Designing a minibinder against a nuclear transport factor 2 family protein

A loop tryptophan is the landmark of this binding site, where aromatic side chains lie alongside a stretch rich in lysine and arginine. The target is a nuclear transport factor 2 family protein from Bacteroidota, and the binder is a 94-residue minibinder. All structures here are computed rather than measured, so every effect on binding is a prediction.

Target sequence: MKKKIALLTVLFATAMYAQAQTSQDTERITQACMNYIEGFYEGDTLKIKASLRPTLTKFGYFKNKQSGKFEEDGYMTYKQAIDYAAGVYAKKRFPKADAPKVVKILDVSYNTAAAKITAWWGTDYLLLSRNGDNWIIDQVLWEGPLVK

Starting binder sequence: SVLKRFIEIIKKLHFEILSEEEVEEIIEQLQEVIEEAEDVDDPDLRDDIINSAQALKEHVEENGGNDDDPEAGWFMFLIYLRMQRYLDAIEAAQ

In silico complex, binder last:
């Protein structure tokens, strides 16, 4: 009786601790993704720097309106992402207030995660890694514009 | 080089608020880039400079140099990224 109750108490406490860790990881992954979206929406280079690893690989496709074909020249470095955001701020190139900021976490492991975001420009698949107590985006594969 | 000139034009369109006079100068400079790029030997680079400069020129003629459309900003920056990659490759080969 006492040994079974003690075991159940340890199992319950272990499950509660694991759930709290998962909730913190989910929140911090979402925050990194939101810093990414908002950094580009607002031209906030500090949010971009907070969301991205300096060794970022970012590549994507954008549909040419005239040809109807996707073009494969969306490669961007960490520095270039910061420069893009700076230009957004300088030229006031802000999306509409109701532009999407959708984050969907696809999978979370111990030190790695995958997420999908939807923004005014399209869809980004993100690979993230743990960085201390936070999460940071290592790789981006994106395409735009938004499809129906 | 024509490539370096084109990159500097795109940077102005991306980072700077331009006067009406500067916008008119940008349009003329883009036309000069189109004409000068005909002499570029690499056909892929030549065609990309010409097509991209023509598309930018048409955009600026229609919308000015200071439009606040995020889609236009992204369009210009994609061209900038691609031209910078060409330039980096050429300089690495030297």
């Amino acid at each position: 009786m006492k040994k079974k109750i003690a075991l159940l108490t340890v199992l319950f406490a272990t499950a509660m601790y694991a759930q709290a860790q998962t909730s913190q990881d989910t929140e911090r992954i979402t925050q990194a993704c939101m810093n990414y979206i908002e950094g580009f929406y607002e031209g906030d280079t500090l949010k971009i720097k907070a969301s991205l690893r300096p060794t970022l690989t970012k590549f994507g496709y954008f549909k040419n309106k005239q040809s109807g074909k996707f073009e494969e020249d969306g490669y961007m470095t960490y520095k270039q992402a910061i420069d893009y955001a700076a230009g957004v701020y300088a030229k006031k190139r802000f999306p509409k207030a109701d532009a999407p900021k959708v984050v969907k976490i696809l999978d979370v492991s111990y030190n790695t995660a995958a997420a999908k975001i939807t923004a005014w420009w399209g869809t980004d698949y993100l690979l993230l890694s743990r960085n201390g107590d936070n999460w940071i985006i290592d790789q981006v594969l994106w395409e735009g514009p938004l499809v129906k | 080089s024509v490539l370096k000139r084109f990159i500097e034009i795109i940077k102005k369109l991306h980072f700077e608020i331009l006067s009406e006079e500067e916008v008119e100068e940008i349009i003329e400079q883009l036309q000069e880039v189109i004409e000068e790029a005909e002499d570029v030997d690499d056909p892929d680079l030549r065609d990309d400079i010409i097509n991209s400069a023509q598309a930018l020129k048409e955009h600026v003629e229609e919308n000015g140099g200071n439009d606040d459309d995020p889609e236009a900003g992204w369009f210009m920056f994609l061209i900038y990224l691609r031209m910078q990659r060409y330039l980096d490759a050429i300089e690495a080969a030297q």

The starting binder lays helix 4 across target F62, M76, Y84, W120 and W142. Its helix 1 meets the target helix carrying D83 and G87, and its loops hydrogen bond to target K91 and R93. Each design is made from the current lead, the best binder so far, and compared with it. The starting sequence is the first lead.

1. As long as L78F is the only change, the binder is predicted to track the current lead closely. On binder helix 4, leucine rests against target F62, whereas phenylalanine meets target D73, G74 and W142. Binder H14 and R85 each lose a hydrogen bond to the target backbone. The larger ring appears to trade contacts without a net gain, and it is not kept.

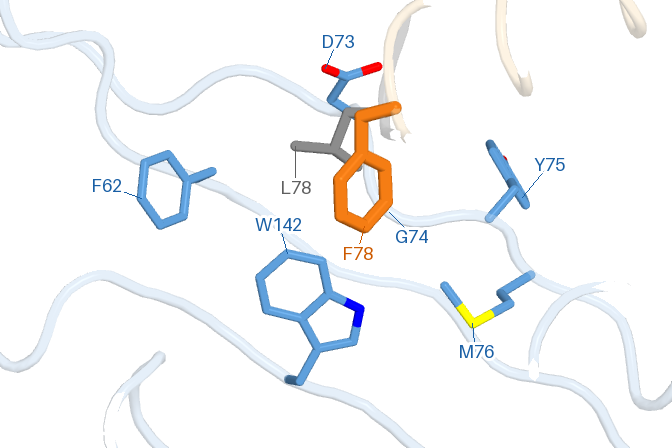
Close-up of L78F, with the old side chain in gray, the new one in orange, and target residues including F62, D73, G74 and W142 in blue. Throughout, dashed lines are the polar contacts of just the one model drawn; the text counts only contacts that most of the models share.

2. Our model estimates that W74Q boosts binding. The helix 4 tryptophan contacts target F62, M76, Y84, W120 and W142, and glutamine retains only F62 and W120. Binder L81 also reaches target G74, while binder R85 loses its hydrogen bond to the backbone of target D73. The contacts alone do not explain the gain, but a bulky, rigid indole may fit among these rings less comfortably than a slimmer, flexible side chain. W74Q is carried forward in the new lead.

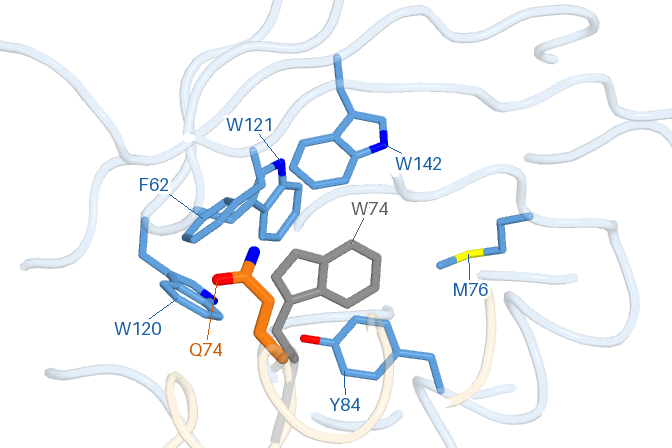
Close-up of W74Q among target F62, M76, Y84, W120 and W142.

3. A quick pass on L13K+P70L: the pair seems to hurt predicted binding severely. Binder position 13, in helix 1, keeps its backbone hydrogen bond to target K91, but lysine brings a positive charge close to target K91 and R93. In helix 4, leucine 70 still meets target R93 and W120 but exchanges target F94 for P95. Charge repulsion and the loss of proline's fit against an aromatic ring are both plausible causes, and this design cannot separate them. Neither substitution is kept.

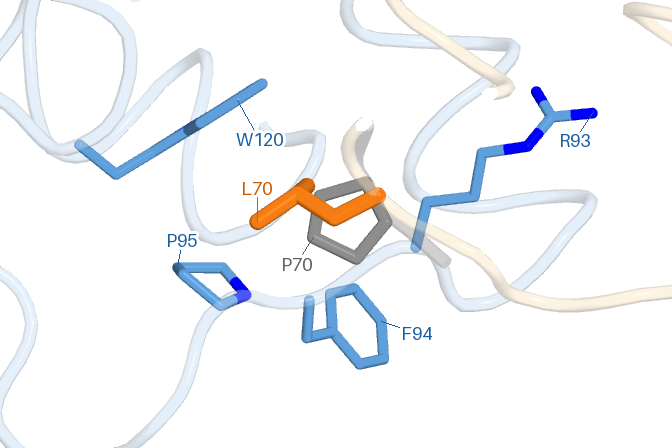
Close-up of P70L with target R93, F94, P95 and W120.

4. With D39N included, the binder is expected to match the current lead. This position in binder helix 2 makes no lasting contact with the target as either aspartate or asparagine. Removing a charge away from the interface probably gives the target little to respond to, and the lead stands.

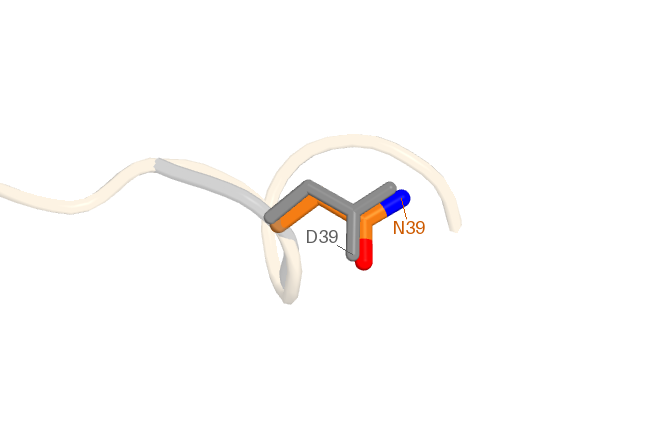
Close-up of D39N, with no target residue near enough to be drawn.

5. Our model estimates that H14F+D68T strengthens binding. In binder helix 1, phenylalanine gives up histidine's hydrogen bonds to the backbone of target D83 and Y84, stays against target Y84 and G87, and gains a backbone hydrogen bond to target R93. Binder loop position 68 leans on target K92 before and after. Elsewhere, binder E71 gains contact with target W120, while binder L78 and L81 lose target D73 and G74, respectively. A nonpolar ring may suit the surface offered by a tyrosine and a glycine, but the credit belongs to the pair. Both substitutions join W74Q in the current lead.

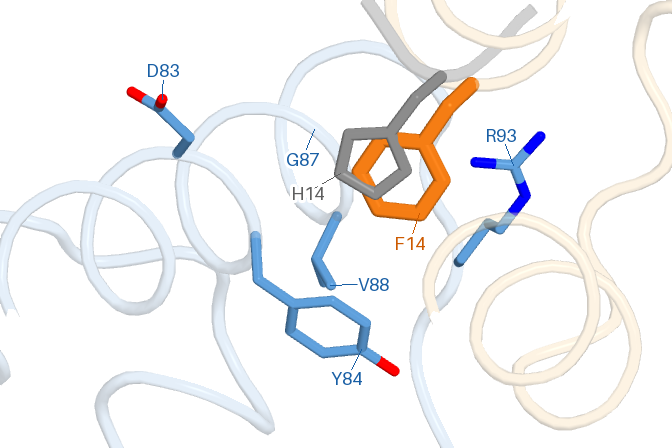
Close-up of H14F with target D83, Y84, G87 and R93.

6. A quick pass on N66A: it seems binding-neutral in the model. The binder's loop asparagine hydrogen bonds to target K91, which alanine only grazes. Binder I17 also loses target K91, while binder F14 gains contact with target R93 and binder L81 with target G74. The hydrogen bond looks dispensable, or else these shifts offset its loss. The lead keeps N66.

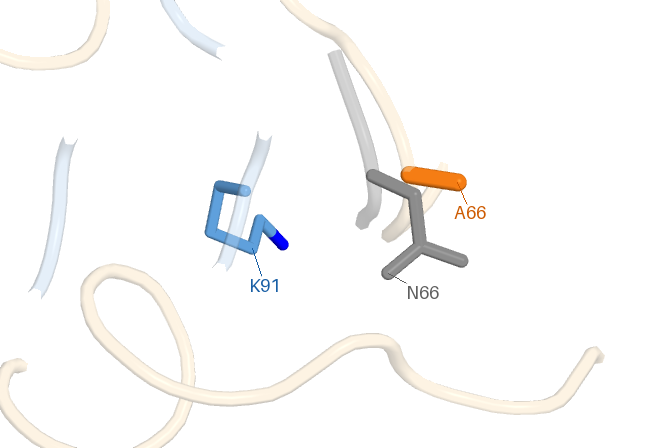
Close-up of N66A beside target K91.

7. With F15N in place, the binder is predicted to stay level with the current lead. The helix 1 phenylalanine lies against target D83 and G87, whereas asparagine only skims these residues and target A90 and K91. Binder L78 picks up target D73, and binder E71 loses target W120. A large ring seems unnecessary here, although the polar replacement offers no advantage and is not adopted.

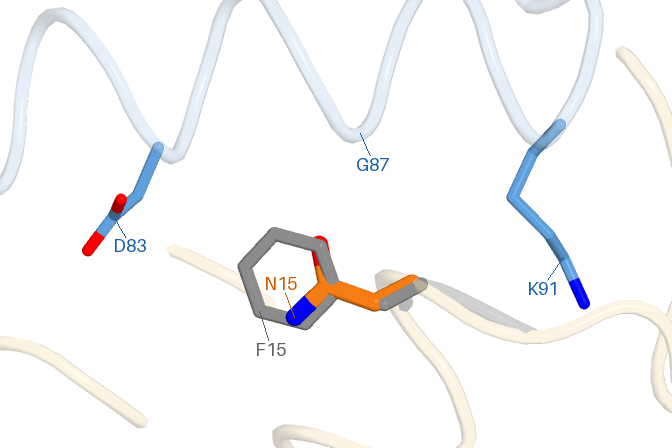
Close-up of F15N with target D83, G87 and K91.

8. Our model estimates that M76T leaves binding essentially unchanged. The binder's methionine, in helix 4, has only a glancing contact with target R93, and threonine has no persistent partner on the target. Binder F14 gains contact with target R93 as binder R85 loses target Y75. The position is probably too peripheral for a shorter side chain to matter, and the lead stays as it is.

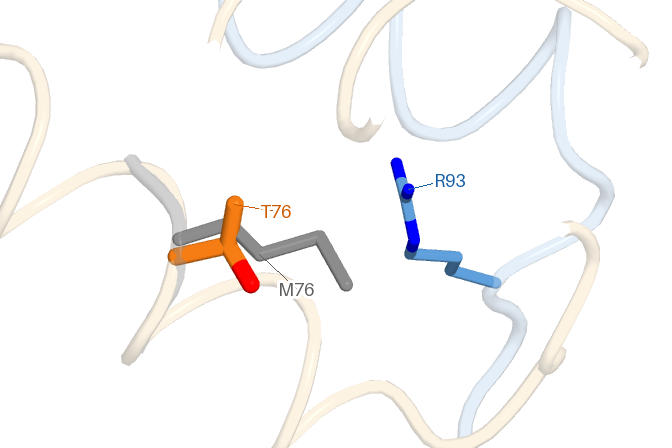
Close-up of binder M76T near target R93.

9. A quick pass on Q74E+L78M: predicted binding seems unaffected. In binder helix 4, glutamate keeps glutamine's contact with target W120 but loses target F62, while methionine meets target F62 and W142 just as leucine does. Glutamate is close to glutamine in size and shape, so the result fits the idea that modest bulk matters more at binder position 74 than the amide itself. Neither substitution is carried forward.

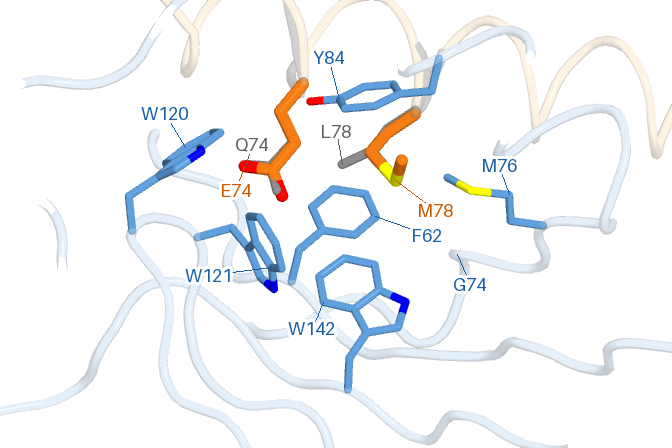
Close-up of Q74E+L78M with target residues including F62, W120 and W142.

10. A binder that includes L18I is expected to track the current lead closely. Leucine and isoleucine in this binder loop both just brush target K91. Binder I17 loses its contact with that lysine, and binder E71 loses target W120, at no evident cost. Such a conservative exchange at the rim probably alters little, and L18 remains.

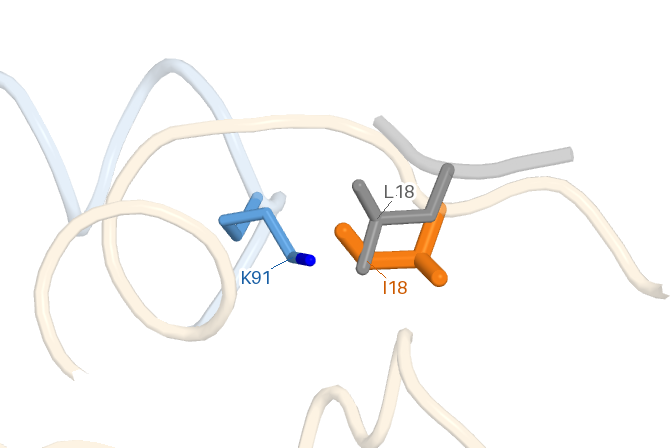
Close-up of L18I beside target K91.

11. Our model estimates that L13F makes no real difference to binding. Either residue at this helix 1 position forms backbone hydrogen bonds to target K91 and R93, and the only loss is the contact of binder E71 with target W120. An interaction made through the backbone can plausibly accommodate either uncharged side chain. Unlike the lysine in design 3, phenylalanine brings no positive charge to this basic loop. The lead retains leucine.

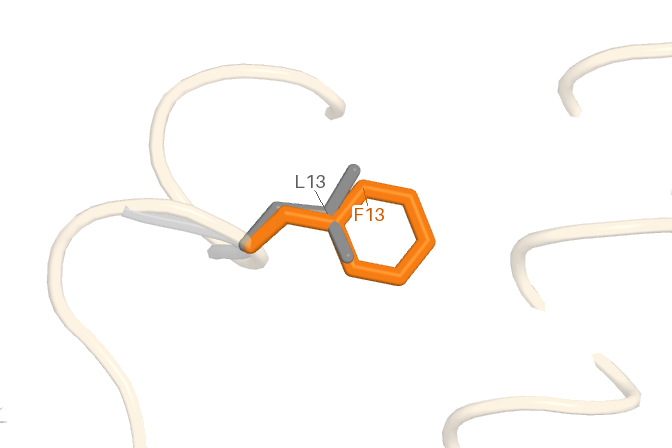
Close-up of L13F, with no target residue close enough to appear.

12. A quick pass on Q84L: the prediction looks neutral. On binder helix 4, both glutamine and leucine make only marginal contact with target Q80, and binder R85 loses target Y75. Added hydrophobicity generally helps when it can be buried, and this position seems to offer little opportunity for that. The substitution is left out.

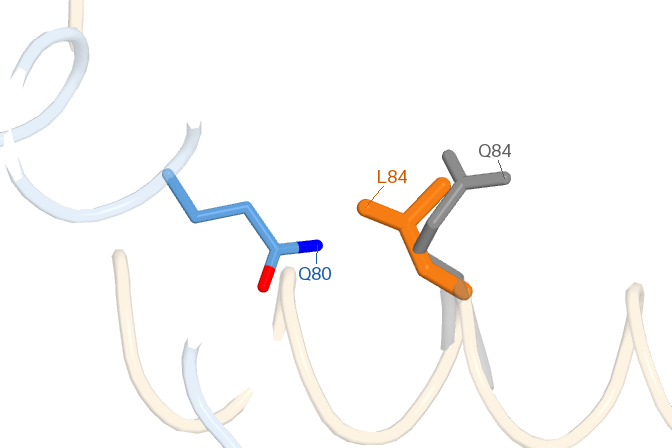
Close-up of Q84L near target Q80.

13. With F15M included, the binder is predicted to perform much like the current lead. Methionine in helix 1 keeps contact with target D83 but loses target G87. Binder D67 gains a salt bridge with target R93, and binder L78 reaches target D73. In exchange, binder L13 loses its backbone hydrogen bond to target R93, and binder E71 and R85 lose target W120 and Y75, respectively. Together with design 7, this suggests that position 15 tolerates quite different chemistries. F15 stays.

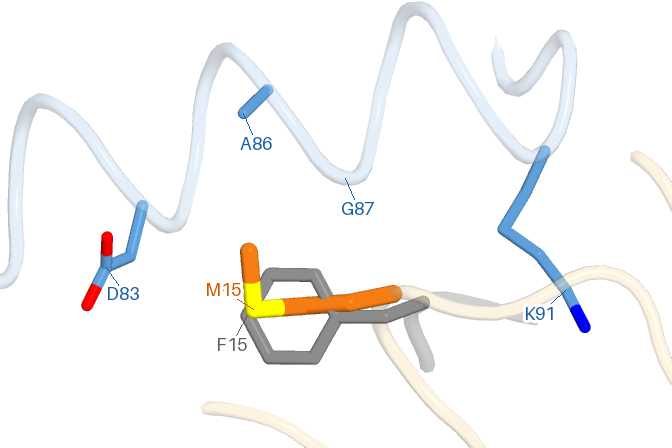
Close-up of F15M with target D83, A86, G87 and K91.

14. Our model estimates that F14H+Q74W diminishes binding. The pair restores two starting residues while retaining binder T68. Histidine in helix 1 regains a hydrogen bond to the backbone of target D83 but lacks phenylalanine's backbone bond to target R93. Tryptophan in helix 4 contacts target F62, M76, Y84 and W142, but both it and binder E71 are out of contact with target W120. Binder D67 gains a salt bridge with target R93, and binder F77 meets target D83. As in design 2, the broader contacts of tryptophan go with weaker predicted binding, although histidine's share of the decline is unresolved. The current lead stands.

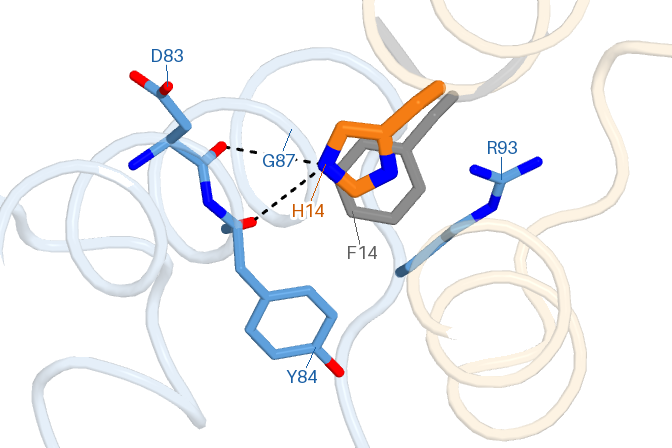
Close-up of F14H with target D83, Y84, G87 and R93.

15. A quick pass on L78M: it seems neutral for computed binding. Methionine preserves the helix 4 contacts with target F62 and W142 and adds target D73. With leucine, phenylalanine and methionine all faring similarly, the position appears to accept several hydrophobic shapes. The result also suggests that Q74E is roughly neutral in design 9. The lead keeps L78.

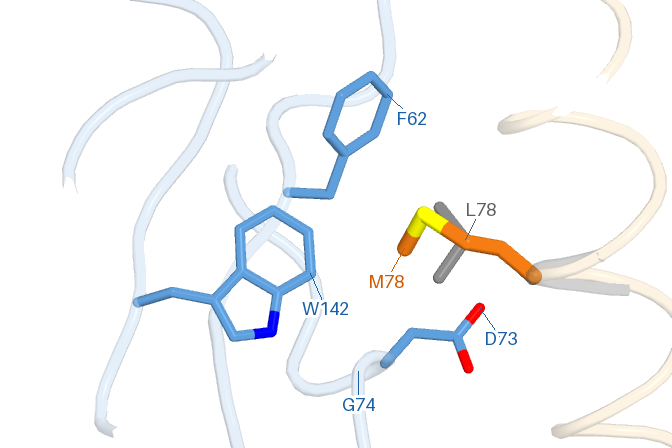
Close-up of L78M with target F62, D73, G74 and W142.

The best binder overall is design 5, which carries H14F+D68T+W74Q relative to the start. It is predicted to bind far better than the starting binder, and its interface is modeled with confidence.

Final binder sequence: SVLKRFIEIIKKLFFEILSEEEVEEIIEQLQEVIEEAEDVDDPDLRDDIINSAQALKEHVEENGGNDTDPEAGQFMFLIYLRMQRYLDAIEAAQ

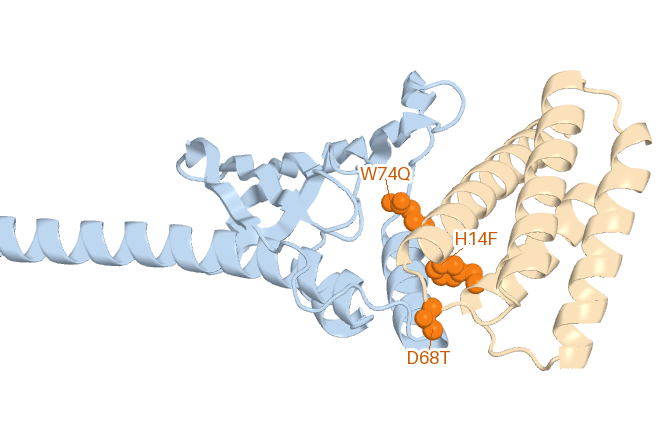
The whole final complex, with the target in pale blue, the binder in pale orange, and the side chains changed by H14F+D68T+W74Q as orange spheres.

The predictions favor a binder that covers the target's aromatic surface with helix 4. Binder P70 sits against target F94 and W120, and the hydrophobic binder residues F77, L78 and L81 together cover target F62, M76, Q80, Y84 and W142. Binder R82 adds a salt bridge with target D73. Positions 77, 81 and 82 are never varied, so their roles rest on the modeled contacts alone. The clearest preference is at binder position 74, beside target F62 and W120, where glutamine is favored over tryptophan and glutamate appears tolerated.

Around the target's basic loop, the predictions favor binder F14 against target Y84 and G87 together with binder T68 against target K92, a benefit seen only for the pair. Backbone hydrogen bonds link binder positions 13, 14, 16, 65 and 67 to target K91 or R93. The alternatives tried at binder positions 15, 18, 39, 66, 76, 78 and 84 change little. The choices to avoid are tryptophan at binder position 74 and the combination of a positive charge at 13 with leucine in place of proline at 70.